# Side-chain requirements of a helical minibinder against a Rab family GTPase

A tryptophan on a β-strand marks the binding site of this target, a Rab family GTPase from Neomegalonema. Nonpolar strand residues accompany it, and charged side chains lie elsewhere in the site. All structures and binding outcomes described here are computed predictions, and none is an experimental measurement.

Target sequence: MKTHKICVLGDFGVGKTSLIRRYVFNAFAQDYHATLGVNLYKYEDEILFEEEPLRLRFMIWDVEGAAEPGPHAERYVIGASGALIVGDATRATALRTVSAYAEMFEEQAPGRPFALAFNKADLVAAPDARERLGLPDLEDRFGVEPLLTSALTGAGVREAFRKLGTQVLAYGL

Starting minibinder, 63 residues: HLTPEERKELNEAIVDIADDAYIPLVKLLSRGIKKGDKTAEKEFDILSKEYMKFQAEMDALEQ

Backbone model:
Amino acid sequence: MKTHKICVLGDFGVGKTSLIRRYVFNAFAQDYHATLGVNLYKYEDEILFEEEPLRLRFMIWDVEGAAEPGPHAERYVIGASGALIVGDATRATALRTVSAYAEMFEEQAPGRPFALAFNKADLVAAPDARERLGLPDLEDRFGVEPLLTSALTGAGVREAFRKLGTQVLAYGL
Amino acid sequence: HLTPEERKELNEAIVDIADDAYIPLVKLLSRGIKKGDKTAEKEFDILSKEYMKFQAEMDALEQ
Repeated sequence: MKTHKICVLGDFGVGKTSLIRRYVFNAFAQDYHATLGVNLYKYEDEILFEEEPLRLRFMIWDVEGAAEPGPHAERYVIGASGALIVGDATRATALRTVSAYAEMFEEQAPGRPFALAFNKADLVAAPDARERLGLPDLEDRFGVEPLLTSALTGAGVREAFRKLGTQVLAYGL
Repeated sequence: HLTPEERKELNEAIVDIADDAYIPLVKLLSRGIKKGDKTAEKEFDILSKEYMKFQAEMDALEQ
């Protein structure tokens, strides 16, 4: 079983740590304090890959949020097998910020997979939410279908990490 | 000779000890990086690389 470094990236307050805790501990806790620098989590999961259950281990790097990617984020993604890029579905700036982090990751880790998650989807439940967020434009630009997630309800959380894990397993071949 | 079960137990204990040491150090050094501490930057780069290398070596031993 291989251990894969994955980075969780995004703006302040989008719920990166809450997403990680939901995935790793199956629990929600409202975080009143921003992550300072980086926190690390280990988690073993089992993913169906080509109809076969495969075990993998994530080393999850929970990167301190910032409105724009910068030299610190560029340092933290060194050696990453993939990234989960998180936006806040309630923010007008989410499309711009997620795009900026995706571009940074493509530059720093060319060809490495990433997933896009728009968190707090429980607060924007509407039939046109994907269009209003500009998710089709992101999909066209990056070739990755963005997911809607809620750390509060758990919706989409496991799917986002497992989608990334499947891409990481495929790429590590 | 250790049994396969004893070998697995030992390897897990070794990794747990390494995690308990490296994870808090990497976290602390990342705070120094935020403050512009250039020594912390060098220490972070060394320790994070060594930790990833250690984990890859332990993964190889599981096979």

The binder lays two helices against the target's Trp61 and the nonpolar Val38, Leu40 and Met59, and forms salt bridges with target Lys42, Arg57, Glu64 and Arg75. Each variant changes the binder and is compared with the working design, the best so far.

## 1. Tyr51Phe

With Tyr51Phe, predicted association with the target deteriorates sharply. Tyr51, on the second helix, rests against target Leu40 and Met59, whereas the variant cannot be placed reliably. Only the hydroxyl is removed, which suggests that it matters, although the contacts do not show why. Tyrosine stays.

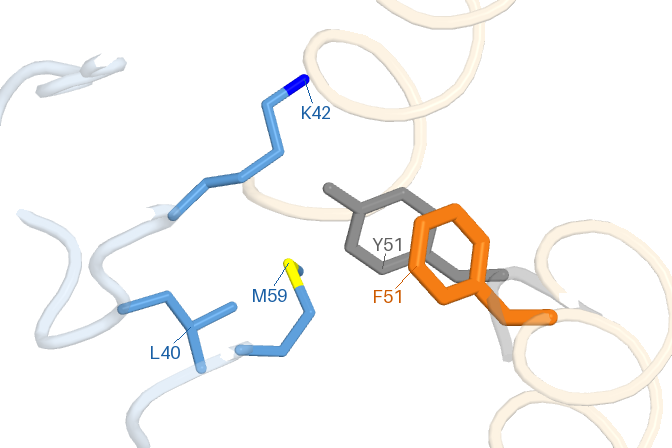
Tyr51Phe, with the old side chain in gray, the new one in orange and target Leu40, Lys42 and Met59 in blue. These views use one predicted model apiece and draw its polar contacts as dashes; the discussion ignores those that don't recur across predictions.

## 2. Lys34Asp

If Lys34Asp were made, binding would be expected to stay about the same. This first-helix lysine forms a salt bridge with target Glu64. Aspartate puts a like charge near Glu64 but hydrogen-bonds to the backbone of target Gly37, and the binder shifts. New salt bridges, including binder Asp16 with target Lys42, may offset the loss. The change is not kept.

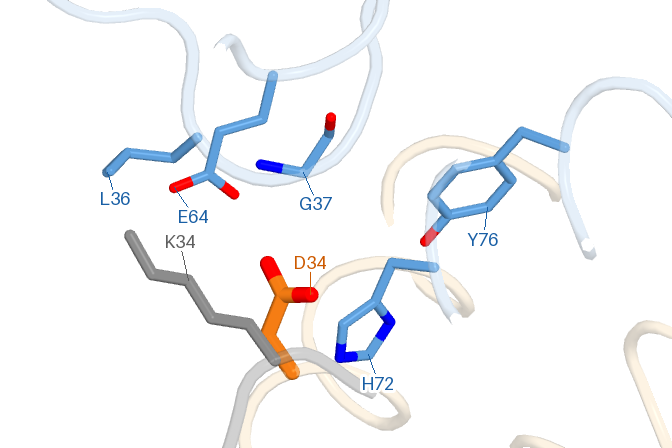
Lys34Asp with target Leu36, Gly37, Glu64, His72 and Tyr76.

## 3. Asp19Tyr

In this binder, Asp19Tyr greatly reduces predicted binding. Asp19, on the first helix, pairs with target Lys42, and with tyrosine no dependable complex emerges. The lost charge, the bulky ring or both could be responsible. Aspartate is retained.

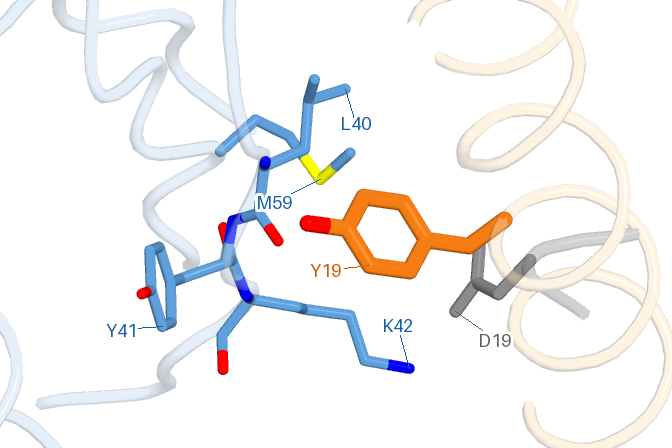
Asp19Tyr with target Leu40, Tyr41, Lys42 and Met59.

## 4. Asp45Glu

With Asp45Glu, modelled association deteriorates. Asp45 forms a salt bridge from the second helix to target Arg75, while the variant's placement is uncertain. Glutamate preserves the charge but adds a methylene, so side-chain reach may matter here. The change is dropped.

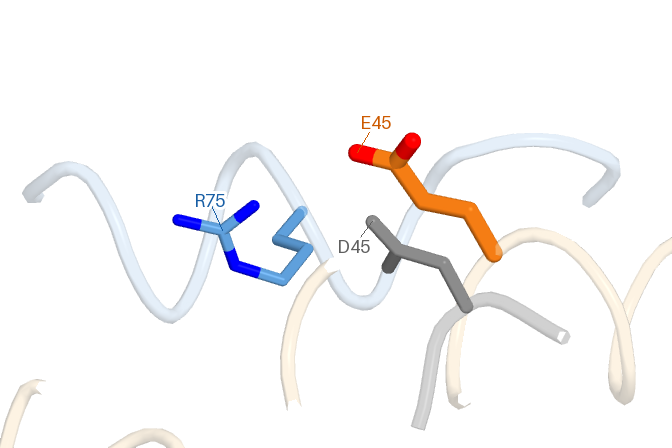
Asp45Glu with target Arg75.

## 5. Val26Ala

If Val26Ala were made, binding would be expected to weaken. Val26, on the first helix, sits against target Leu40 and Trp61. Alanine yields no well-defined binding mode, plausibly because a methyl group covers too little of this nonpolar surface. Valine stays.

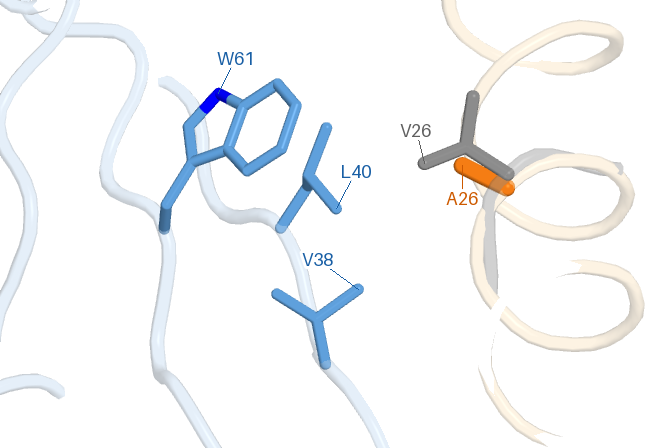
Val26Ala with target Val38, Leu40 and Trp61.

## 6. Lys27Leu

Lys27Leu does not appreciably alter predicted binding. The first-helix lysine lies against target Asn39, whereas leucine meets target Tyr32, Ala34 and Leu40 as the binder moves. Binder Ser30 meanwhile loses its hold on target Gly37 and Val38, so gains and losses may cancel. The change is not adopted.

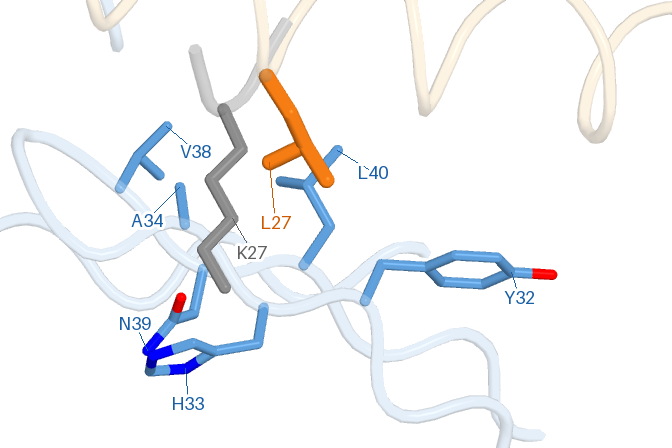
Lys27Leu with target Tyr32, His33, Ala34, Val38, Asn39 and Leu40.

## 7. Ile33Thr

With Ile33Thr, computed association seems to hold. Ile33, on the first helix, leans on target His72, while the smaller threonine only grazes His72 and Tyr76. Close packing here appears dispensable, though rearranged salt bridges elsewhere may compensate. The working design keeps isoleucine.

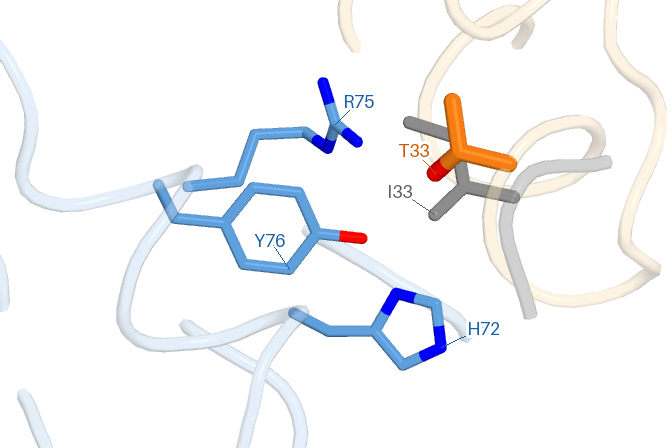
Ile33Thr with target His72, Arg75 and Tyr76.

## 8. Tyr51Trp

If Tyr51Trp were made, predicted binding would be severely compromised. Tyrosine's fit against target Leu40 and Met59 gives way to an unresolved arrangement. Since phenylalanine also fares badly, aromatic character alone seems insufficient, and the position may need tyrosine's particular shape and polarity. The change is rejected.

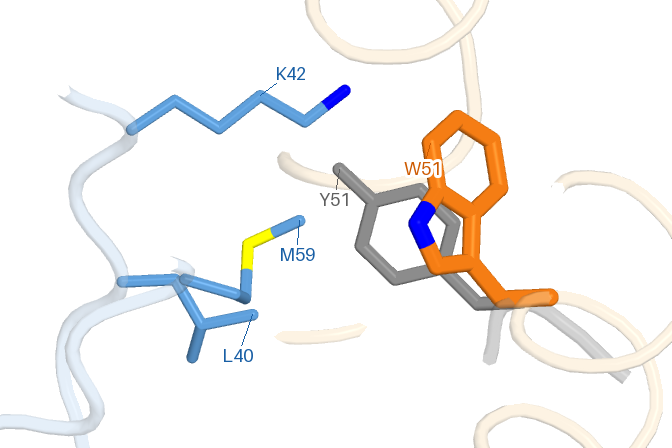
Tyr51Trp laid onto the earlier design's pose, with target Leu40, Lys42 and Met59.

## 9. Gln55Phe

In this binder, Gln55Phe strongly reduces modelled binding. Gln55, on the second helix, hydrogen-bonds to target Thr3 and Lys42. Phenylalanine is larger and cannot make such bonds, which may explain why the variant finds no convincing position. The starting sequence remains the working design.

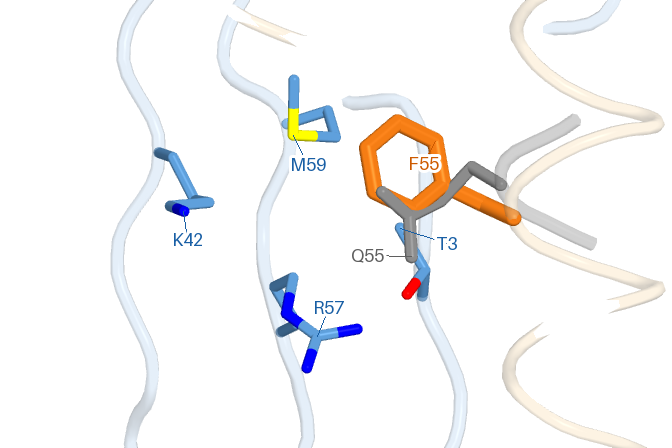
Gln55Phe with target Thr3, Lys42, Arg57 and Met59.

## 10. Met52Tyr

With Met52Tyr, predicted association improves. The second-helix methionine scarcely reaches target Lys5 and Gly79, whereas tyrosine hydrogen-bonds to Lys5 and the backbone of target Ile78. Its rigid ring probably delivers the hydroxyl to polar groups that methionine leaves unused. Elsewhere, binder Asp16 replaces Asp19 as the partner of target Lys42. This variant becomes the working design.

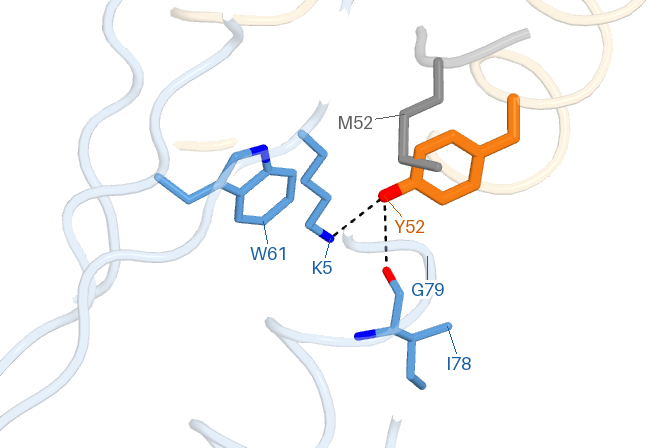
Met52Tyr with target Lys5, Trp61, Ile78 and Gly79.

## 11. Ser30Glu

If Ser30Glu were made, binding would be expected to suffer greatly. Ser30, on the first helix, nestles against target Gly37, Val38 and Tyr76 and hydrogen-bonds to the Val38 backbone. Glutamate keeps these neighbours but loses the bond, and binder Lys27, Ile33 and Lys34 lose packing contacts. The spot seems suited to a small hydroxyl side chain, and serine stays.

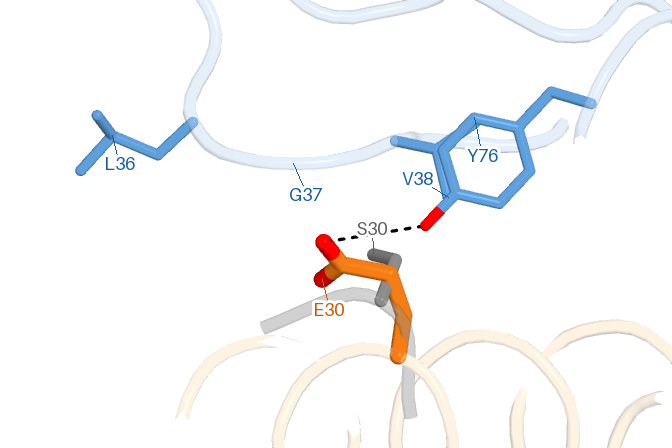
Ser30Glu with target Leu36, Gly37, Val38 and Tyr76.

## 12. Glu62Tyr

Glu62Tyr leaves computed binding essentially unaltered. In the working design, Glu62, at the end of the second helix, touches target Met1 and hydrogen-bonds to its backbone. Tyrosine makes no lasting contact, but binder Asn11 now bonds to that backbone, perhaps compensating. The change is not carried forward.

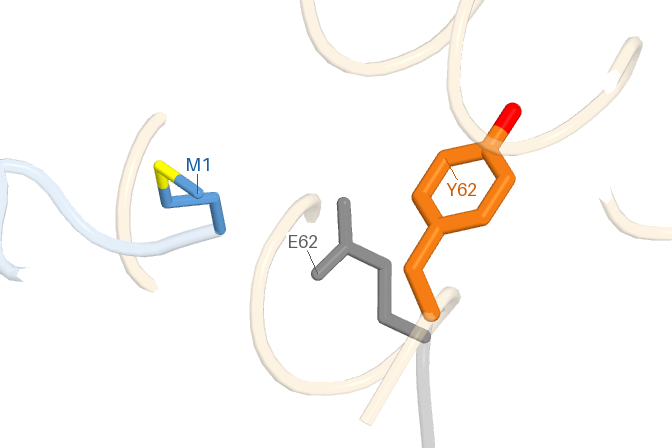
Glu62Tyr with target Met1.

## 13. Ile33Asn

With Ile33Asn, modelled association deteriorates steeply. Isoleucine's packing against target His72 dwindles to glancing contact with His72, Arg75 and Tyr76. Threonine loosens the same contact without penalty in the starting design, so the contacts do not explain the result. Asparagine's greater polarity, its lack of β-branching or the different background might contribute. Isoleucine is retained.

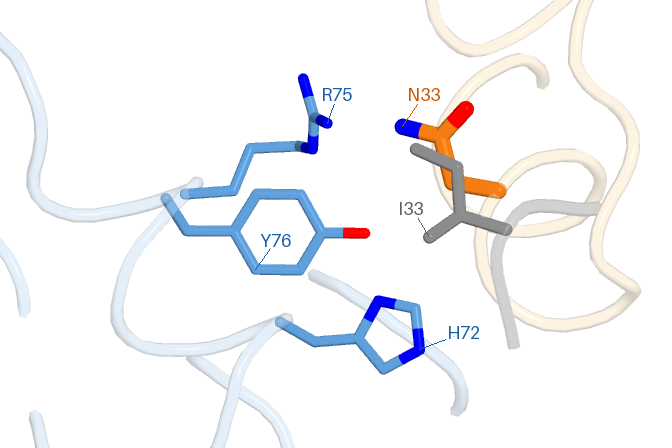
Ile33Asn with target His72, Arg75 and Tyr76.

## 14. Phe44Lys

If Phe44Lys were made, predicted binding would be badly compromised. Phe44, on the second helix, lies against target Trp61, Arg75 and Tyr76, and the lysine variant has no trustworthy bound structure. Losing the ring and bringing a positive charge near Arg75 are both likely costs. Phenylalanine stays.

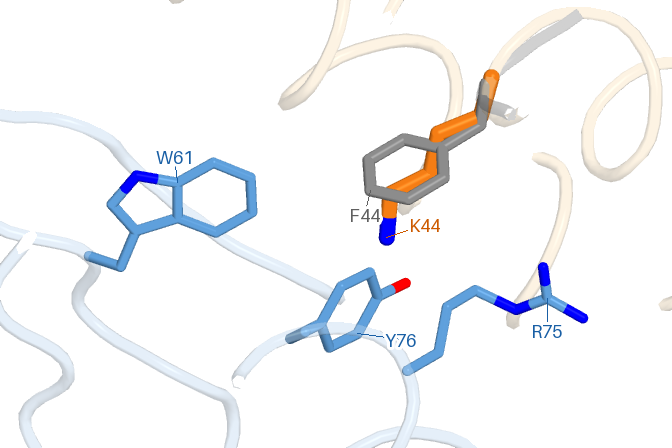
Phe44Lys laid onto the earlier design's pose, with target Trp61, Arg75 and Tyr76.

## 15. Tyr22Leu

In this binder, Tyr22Leu boosts predicted binding. The first-helix tyrosine contacts target Leu40 and Trp61, while leucine keeps only Leu40. Binder Val26 gains contact with target Val38, and binder Lys27 leaves target Asn39. The smaller aliphatic side chain may let the helix settle better against the strand. The change joins Met52Tyr in the working design.

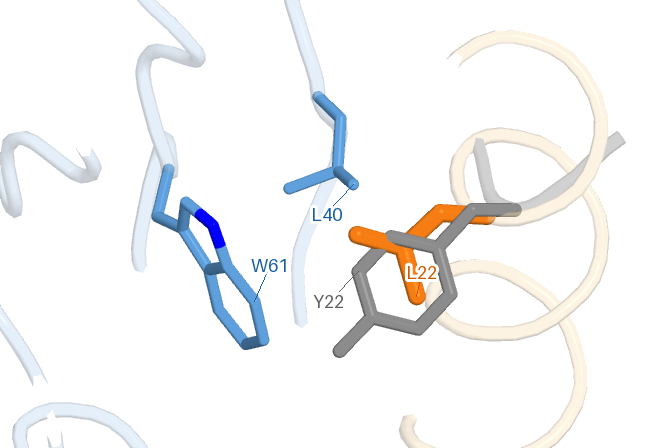
Tyr22Leu with target Leu40 and Trp61.

## 16. Asp45Thr

With Asp45Thr, computed association falls sharply. The salt bridge to target Arg75 disappears, threonine finds no stable partner, and binder Glu41 no longer rests against that arginine. Together with the glutamate result, this suggests that both charge and length matter. Aspartate stays.

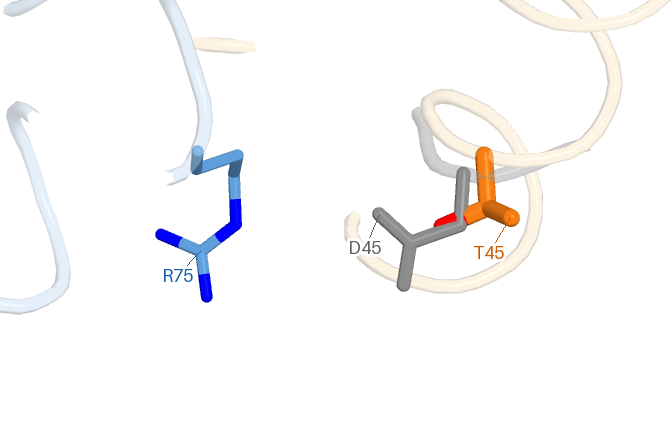
Asp45Thr with target Arg75.

## 17. Ser48Met

If Ser48Met were made, binding would be expected to improve. In the working design, Ser48 on the second helix has no persistent contact with the target, whereas methionine reaches target Trp61. Its long, flexible, nonpolar side chain probably fills space beside the indole ring. The change is kept.

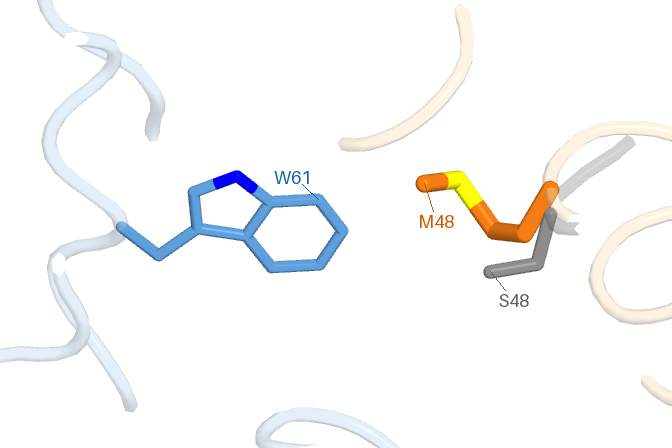
Ser48Met with target Trp61.

## The resulting design and the target's preferences

The best design overall is Tyr22Leu + Ser48Met + Met52Tyr. It is predicted to bind far better than the starting design, through a confidently modelled interface.

Final sequence: HLTPEERKELNEAIVDIADDALIPLVKLLSRGIKKGDKTAEKEFDILMKEYYKFQAEMDALEQ

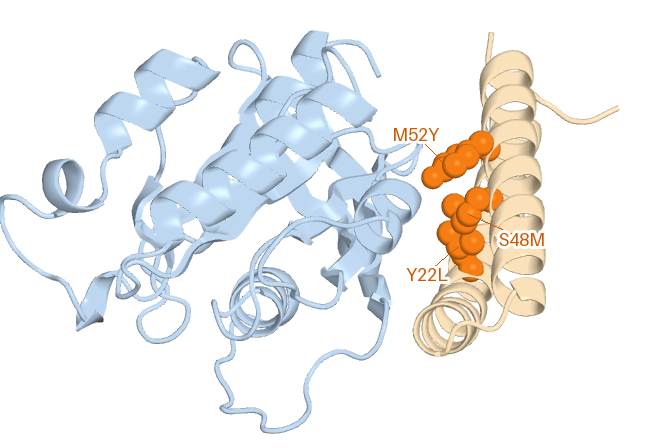
The whole final complex, with the target in pale blue, the binder in pale orange and the side chains that differ from the start as orange spheres.

The predictions favor a well-fitted nonpolar core over target Val38, Leu40 and Trp61. The binder supplies it through aliphatic Leu22, Ile23 and Val26, an aromatic ring at 44 and a long hydrophobic side chain at 48. Fit appears to count for more than bulk, since position 22 benefits from shrinking and position 48 from growing.

Around this core, the predictions favor precisely placed polar groups: serine at 30 for the target's Val38 backbone, aspartate at 45 for its Arg75, tyrosine at 52 for its Lys5 and Ile78 backbone, and glutamine at 55 for its Thr3. Binder Asp19 and Tyr51 are also best retained, although Tyr51 is not among the final design's main contacts. Positions 27, 34 and 62 tolerate the substitutions tried, and 33 accepts threonine in the starting design.

The predictions disfavor tyrosine at 19, phenylalanine at 55, alanine at 26, glutamate at 30, asparagine at 33 and lysine at 44. They also caution against changes at 45 and 51, even those that look conservative.